# Antibody substitutions against a Nocardioides STAS domain-containing protein

Target, a STAS domain-containing protein from Nocardioides: MELVDNDGAIELTGRLDGRSSAEVREALYDHIERHPDEDVRVDVTHVESIDVTALNLLAAAALKVRRAGGQVVLVGCSPALRRVVAYRGWRRLFRLERAASE

Starting antibody Fv, its heavy (H:) and light (L:) chains numbered sequentially: VH: QVQLQQSGPDVVRPGVSVKISCKGSGYTSKNVEFHWVKQSHAKSLEWIGVIYSRSGNTKYNQKFKGKAAITVDKSSSTAYLELARLTSEDSAIYYCASGTVRNPAAYWGQGTSVTVSS VL: DIVLTQSPATLSVTPGDSVSLSCRASQTIDENLHWYQQKSHESPRLLIKYADERLSGIPSRFSGSGSGTDFTLSINSVETEDFGMYFCQQSDAYPRTFGAGTKLELK

A model of the two together, with the target as the first chain:
Amino acid sequence: MELVDNDGAIELTGRLDGRSSAEVREALYDHIERHPDEDVRVDVTHVESIDVTALNLLAAAALKVRRAGGQVVLVGCSPALRRVVAYRGWRRLFRLERAASE
Amino acid sequence: QVQLQQSGPDVVRPGVSVKISCKGSGYTSKNVEFHWVKQSHAKSLEWIGVIYSRSGNTKYNQKFKGKAAITVDKSSSTAYLELARLTSEDSAIYYCASGTVRNPAAYWGQGTSVTVSS
Amino acid sequence: DIVLTQSPATLSVTPGDSVSLSCRASQTIDENLHWYQQKSHESPRLLIKYADERLSGIPSRFSGSGSGTDFTLSINSVETEDFGMYFCQQSDAYPRTFGAGTKLELK
């Protein structure tokens, strides 16, 4: 699991599980503290897998960003992840965008 | 009550550049998106690109790469659009629009007319 | 690029009529569709964000619906101040794109 934080844009690669999701949550909470009321883009294009623990931690962080006046955007979600977000009722908690084409 | 004030109209010769400004006021967030939109013939809207005010990161419509350069002055909340090597095809009204993900492009400037006379 | 096709190109109506404006995306954009009004000699004005969320200050006669590829802007009981151009715009992908617009005019 690799995480790159570019001042409000977070790029993730690899597996998102219990330990690595804690790292992502900490990065998001640090962003909220540094930049309240700002949007955060989390690029998951190269994420290989996300377990339910990681999803719940992301959702809790996204709610915190939203309460602070910002919005988390998931960039590059797989079709499967898009369906999970819809099934969990998280459409307004996360906004979804396609990854930029190259 | 966010307000966007754009610079006045430009009439220029082919081959020169213009730089249009868009000054924002009334923001509560320090990281807003500034979008630039071209309107030809009062109907056709084309998205030029966006700049994120905190990071300075930009994304461009491929159509305008090499034509348009978008910058921001964070201290004055002013975005700029520079159009290079103007031709008659660049004659249009250029709008800035600002927003966030929650409130996308909710505020628009009054538009800046650019006329390229040959 | 995602193409947004608006139909019809023109709606000629009498005040009091109810109308629906269509916007169809060339691929799914979920709810990432926004509606703008542009009156003659004015800047665009955001009416509806994310398919169905009306902005504060927009009259309740305006409503939006749809998801995926098919979206509708509805105007119940058109008023004379509603005449002008209506554009849809998507924020699902870069570049952002607009529809060609629907003109709402008095007939």

Every structure and outcome here is computed, and none has been confirmed by experiment.

## The CDR3 loops and CDR-L1

Problem: Would the H:p.Val101Ile design be predicted to bind less well than the parent sequence?

Solution: Yes, far less well. In CDR-H3, H:Val101 nestles against target Asp39, Gln71, Val73 and Arg95, its backbone hydrogen-bonding to Asp39. With isoleucine, no reliable binding arrangement emerges, suggesting little room for even one more carbon.

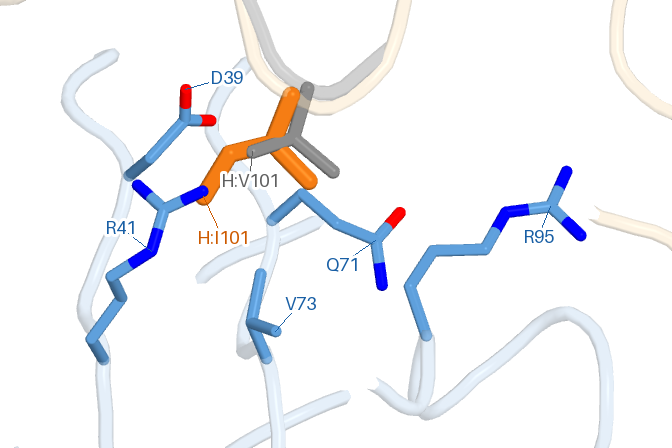
H:p.Val101Ile overlaid on the parent pose near target Asp39, Gln71, Val73 and Arg95, with the old side chain gray, the new orange and target residues blue. Each close-up shows one of several predicted models, with close polar atoms joined by dashes; the text follows the consensus of the predictions, so the two can differ.

Problem: Is L:p.Ala93Pro expected to be affinity-enhancing, affinity-reducing or affinity-neutral?

Solution: Strongly affinity-reducing. L:Ala93 in CDR-L3 rests against target Arg98, and the proline design cannot be placed with confidence. Proline's ring may distort the backbone through which neighbouring L:Asp92 hydrogen-bonds to Arg98.

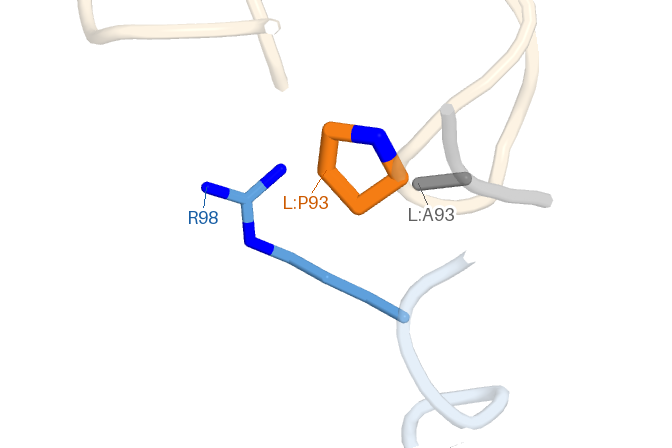
L:p.Ala93Pro beside target Arg98.

Problem: Can you tell me if L:p.Asp30Ser compromises predicted binding?

Solution: It doesn't; it strengthens it. This CDR-L1 position trades a salt bridge to target Arg82 for a hydrogen bond. H:Arg54 stops packing against target Asp7, but L:Asp52 and L:Glu53 gain salt bridges to target Arg91, which also bonds to the L:Tyr50 backbone. The small, neutral serine may let the light chain settle better around Arg91. This design becomes the parent sequence.

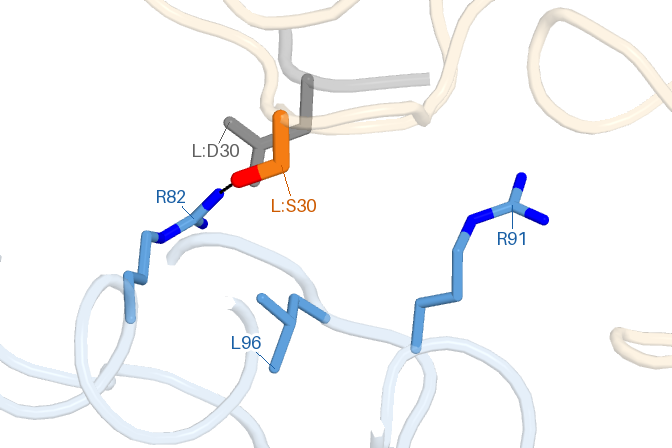
L:p.Asp30Ser with target Arg82, Arg91 and Leu96.

## Around target Ala100, Arg66 and Arg95

Problem: Does the H:p.Lys59Phe + L:p.Ser91Gly design bind less well than the parent sequence in the prediction?

Solution: No, about as well. In CDR-H2, phenylalanine lies against target Ala100, which lysine only grazes. In CDR-L3, serine brushes target Leu96 and Glu97, and glycine only Glu97. H:Tyr52 gains a hydrogen bond to target Arg41. The changes may be minor or may cancel, and neither substitution is kept.

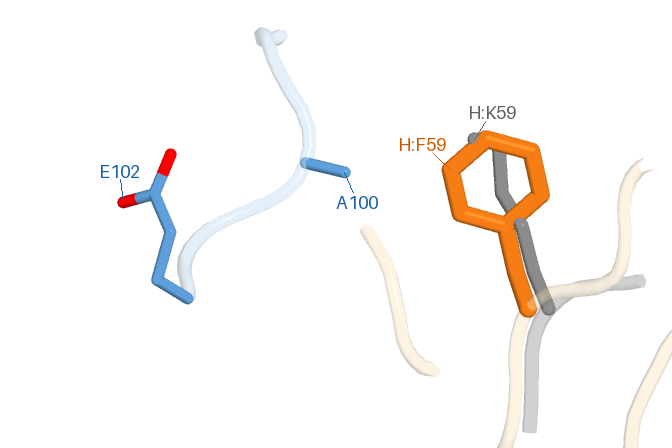
H:p.Lys59Phe near target Ala100 and Glu102.

Problem: Would H:p.Arg102Asn be expected to weaken binding?

Solution: No, it comes out about level. H:Arg102 in CDR-H3 hydrogen-bonds to the backbone of target Arg66 and Gly70 and leans on Arg66 despite their like charges. Asparagine bonds to target Arg95 instead, while L:Glu31 loses its salt bridge to target Arg91. Relief from repulsion may offset the lost contacts. The parent keeps arginine.

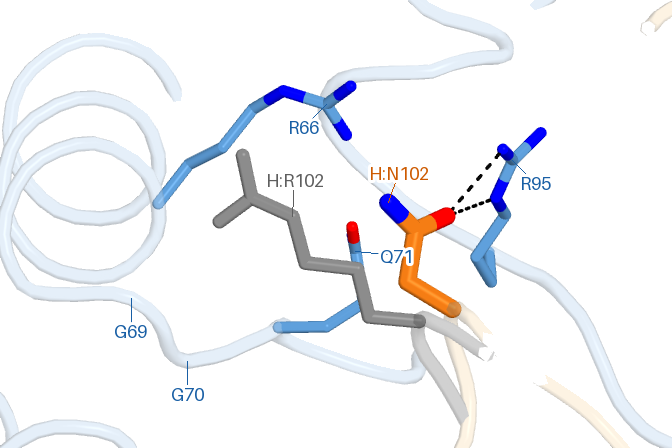
H:p.Arg102Asn among target Arg66, Gly70 and Arg95.

Problem: How would you categorise L:p.Tyr50Asp for predicted affinity: enhancing, reducing or neutral?

Solution: Sharply reducing. L:Tyr50 in CDR-L2 lies against target Arg95 and bonds through its backbone to Arg91. Aspartate swaps both contacts for a salt bridge to Arg95. Although H:Val101 gains a backbone bond to Arg95 and L:Asp52 a bridge to target Arg92, L:Glu53 loses its bridges to Arg91 and Arg95. Tyrosine seems to organise this patch in a way charge cannot.

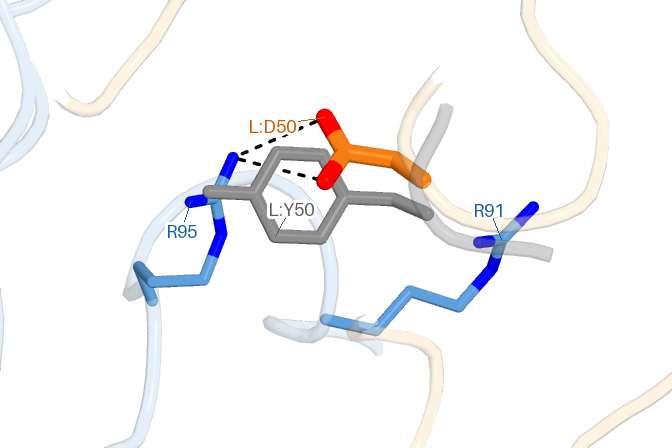
L:p.Tyr50Asp with target Arg91 and Arg95.

Problem: With L:Ser30 now in the parent sequence, does H:p.Val101Ile compromise modelled binding?

Solution: Yes, severely. Valine's fit against target Asp39, Gln71, Val73 and Arg95 again gives way to an uncertain placement. The light-chain improvement apparently creates no extra room here.

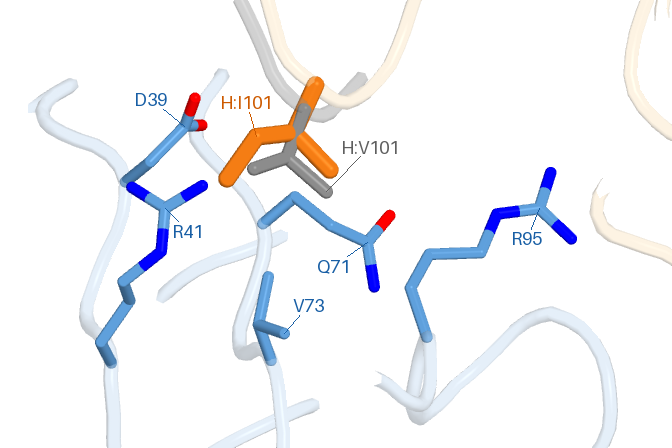
H:p.Val101Ile near target Asp39, Gln71, Val73 and Arg95.

## CDR-H1 and the target stretch from Arg95 to Arg98

Problem: Is the H:p.Ser29Gly + L:p.Tyr94Asn design predicted to bind less well than the parent sequence?

Solution: Yes, much less well. H:Ser29 in CDR-H1 only skims target Asp37 and Glu38, as L:Tyr94 in CDR-L3 does target Arg41 and Glu97. Neither replacement keeps a stable contact. Such faint contacts hardly explain the drop, and neither substitution can be singled out.

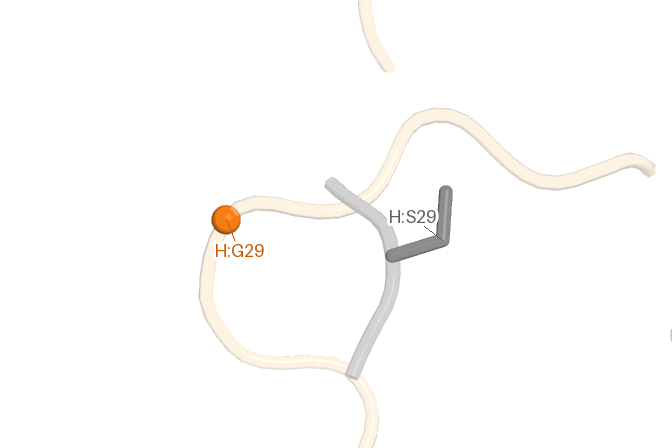
H:p.Ser29Gly, with the earlier binder overlaid on the new pose and no target residue near enough to draw.

Problem: Would H:p.Val101Phe lower predicted affinity?

Solution: Yes, greatly. No dependable pose remains. An aromatic ring is probably too bulky for the space valine fills among target Asp39, Gln71, Val73 and Arg95.

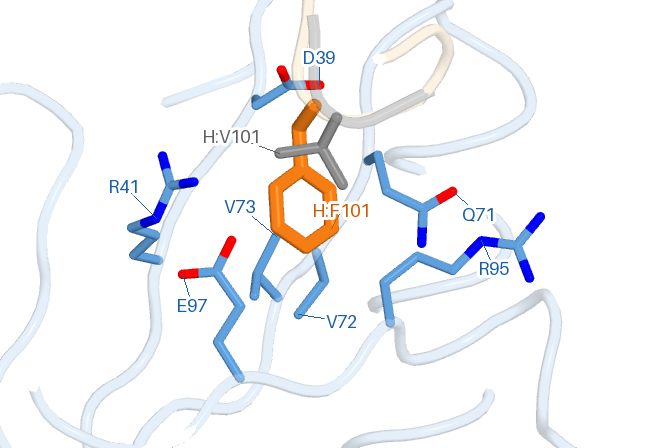
H:p.Val101Phe overlaid on the parent pose near target Asp39, Gln71, Val73 and Arg95.

Problem: Should we expect L:p.Asp92Phe to enhance affinity, reduce it or leave it alone?

Solution: Leave it about the same. In CDR-L3, L:Asp92 forms salt bridges with target Arg82 and Arg98. Phenylalanine instead lies along target Leu96, Glu97 and Arg98, retaining the backbone-to-backbone bond with Arg98. L:Gln27 gains a bond to Arg98, while L:Thr28 loses its own, L:Ser30 releases Arg82 and H:Tyr52 leaves target Arg41. Packing seems to compensate for the lost polar contacts. The parent keeps aspartate.

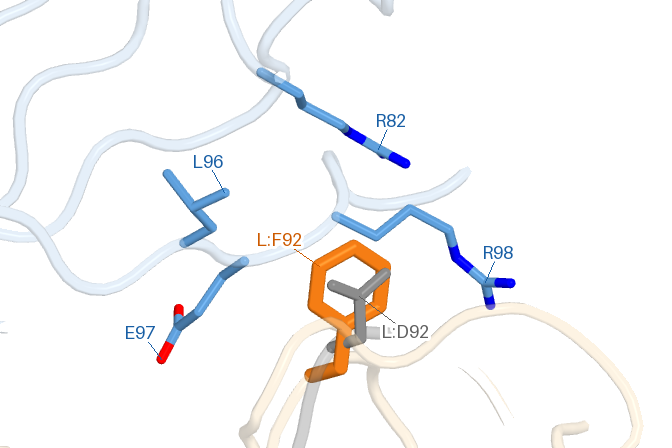
L:p.Asp92Phe with target Arg82, Leu96, Glu97 and Arg98.

Problem: Can you tell me if L:p.Tyr50Trp + L:p.Arg96Met compromises computed binding?

Solution: Yes, badly. L:Tyr50 contacts target Arg91 and Arg95, while L:Arg96 in CDR-L3 pairs with target Glu97, close to the like charge of target Arg41. The new design finds no trustworthy pose. Tryptophan's bulk, methionine's inability to form that salt bridge, or both could be responsible.

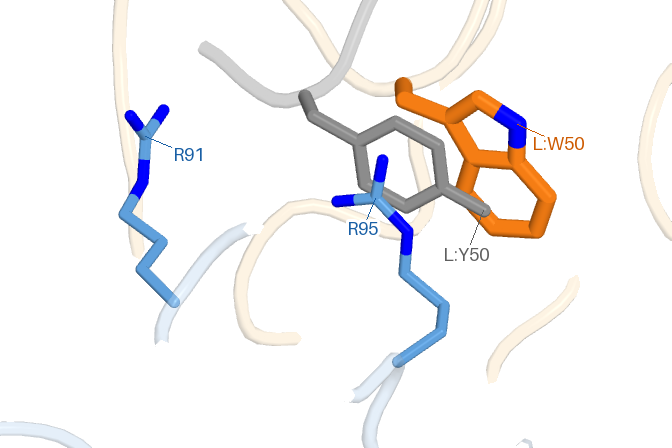
L:p.Tyr50Trp with target Arg91 and Arg95.

## Target Arg82 and Arg91

Problem: Does the L:p.Ser30Pro design bind less well than the parent sequence, as modelled?

Solution: Yes, by a wide margin. Serine's hydrogen bond to target Arg82 dwindles to a faint touch, though L:Gln27 gains a bond to target Arg98. Since the L:Phe92 design tolerates losing the same serine bond, proline's constraint on the loop may also matter.

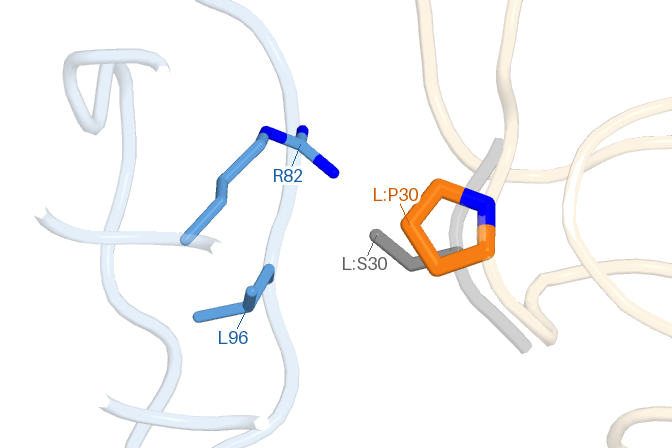
L:p.Ser30Pro near target Arg82 and Leu96.

Problem: Would H:p.Tyr52Phe + L:p.Tyr50Phe be predicted to bind less well than the parent sequence?

Solution: Yes, far less well. Both rings keep their partners, target Arg41 for H:Phe52 in CDR-H2 and target Arg95 for L:Phe50, and L:Gln27 now touches target Arg98. However, target Arg91 loses both the backbone bond from L:50 and the bridge from L:Glu53. Either missing hydroxyl could contribute.

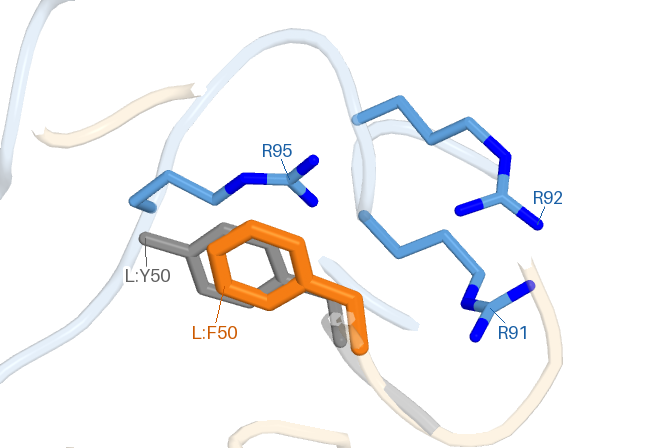
L:p.Tyr50Phe with target Arg91, Arg92 and Arg95.

Problem: Is L:p.Tyr50Glu affinity-enhancing, affinity-reducing or affinity-neutral in the prediction?

Solution: Heavily affinity-reducing. Longer than aspartate, glutamate both lies against target Arg95 and forms a salt bridge with it. Yet the same two links to target Arg91 disappear, suggesting that tyrosine's value lies partly in holding that neighbouring network together.

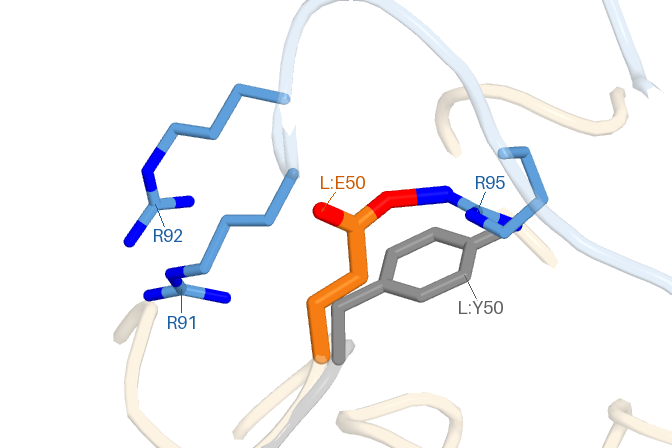
L:p.Tyr50Glu with target Arg91, Arg92 and Arg95.

## The heavy chain beside target Asp37 to Asp39

Problem: Does H:p.Val101Tyr compromise expected binding?

Solution: Yes, drastically. Valine's snug contacts with target Asp39, Gln71, Val73 and Arg95 yield to another unresolved pose. A hydroxyl does not rescue the ring, consistent with a limit on size.

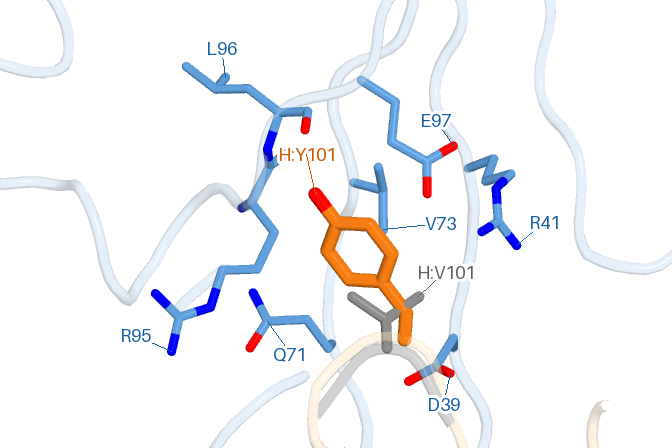
H:p.Val101Tyr overlaid on the parent pose near target Asp39, Gln71, Val73 and Arg95.

Problem: Is the H:p.Ser29Arg + H:p.Asn57Thr design predicted to bind less well than the parent sequence?

Solution: No, it is predicted to bind better. Where serine only skims the target, H:Arg29 lies against Asp37 and hydrogen-bonds to the backbone of Asp37 and Gly69. H:57 in CDR-H2 has no lasting target contact as either residue. H:Tyr52 stops packing on target Arg41, and L:Glu31 loses its bridge to target Arg91. Arginine's reach plausibly helps, but neither substitution is tested alone. Both are carried forward.

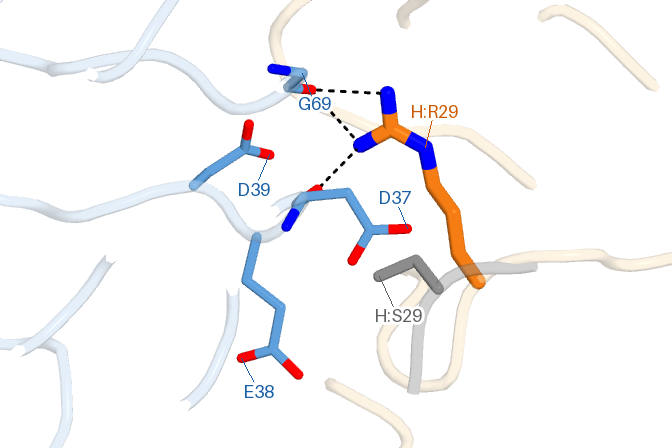
H:p.Ser29Arg with target Asp37, Glu38, Asp39 and Gly69.

## What the target wants from a binder

The best design combines L:p.Asp30Ser + H:p.Ser29Arg + H:p.Asn57Thr and is predicted to bind far better than the start, with a confidently modelled interface.

Its sequence: VH: QVQLQQSGPDVVRPGVSVKISCKGSGYTRKNVEFHWVKQSHAKSLEWIGVIYSRSGTTKYNQKFKGKAAITVDKSSSTAYLELARLTSEDSAIYYCASGTVRNPAAYWGQGTSVTVSS VL: DIVLTQSPATLSVTPGDSVSLSCRASQTISENLHWYQQKSHESPRLLIKYADERLSGIPSRFSGSGSGTDFTLSINSVETEDFGMYFCQQSDAYPRTFGAGTKLELK

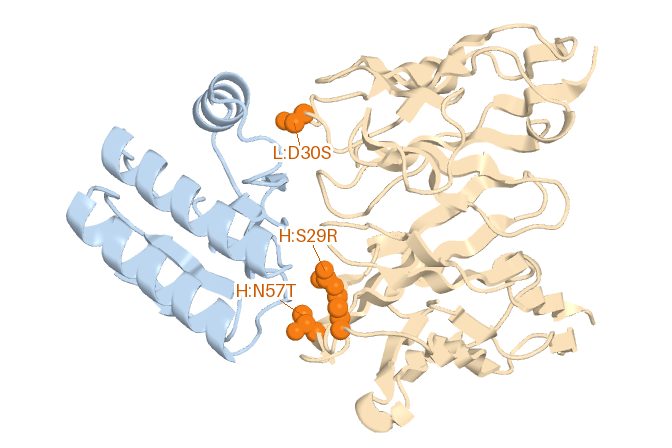
The final complex, with the target pale blue, the binder pale orange and side chains that differ from the start as orange spheres.

The predictions favor compact valine at H:101, against target Gln71, Val73 and Arg95, and tyrosine at L:50, against Arg95. Around that tyrosine, acidic L:Asp52 and L:Glu53 engage the target's Arg91, Arg92 and Arg95 patch. A small, neutral hydrogen-bonding serine suits L:30 beside target Arg82, and alanine suits L:93 beside target Arg98.

The target's loop at Asp37 and Glu38 is met by long, basic side chains: H:Arg54 and H:Arg29, the latter favored in company with H:Thr57. The salt bridges from H:Glu33 to target Arg41 and L:Arg96 to target Glu97 persist, though neither is tested alone. There is latitude at H:102, which accepts asparagine, and at L:92, where phenylalanine retains the backbone bond to Arg98.

The predictions disfavor larger side chains at H:101, proline at L:30 or L:93, and acids at L:50, even though those acids form a new salt bridge.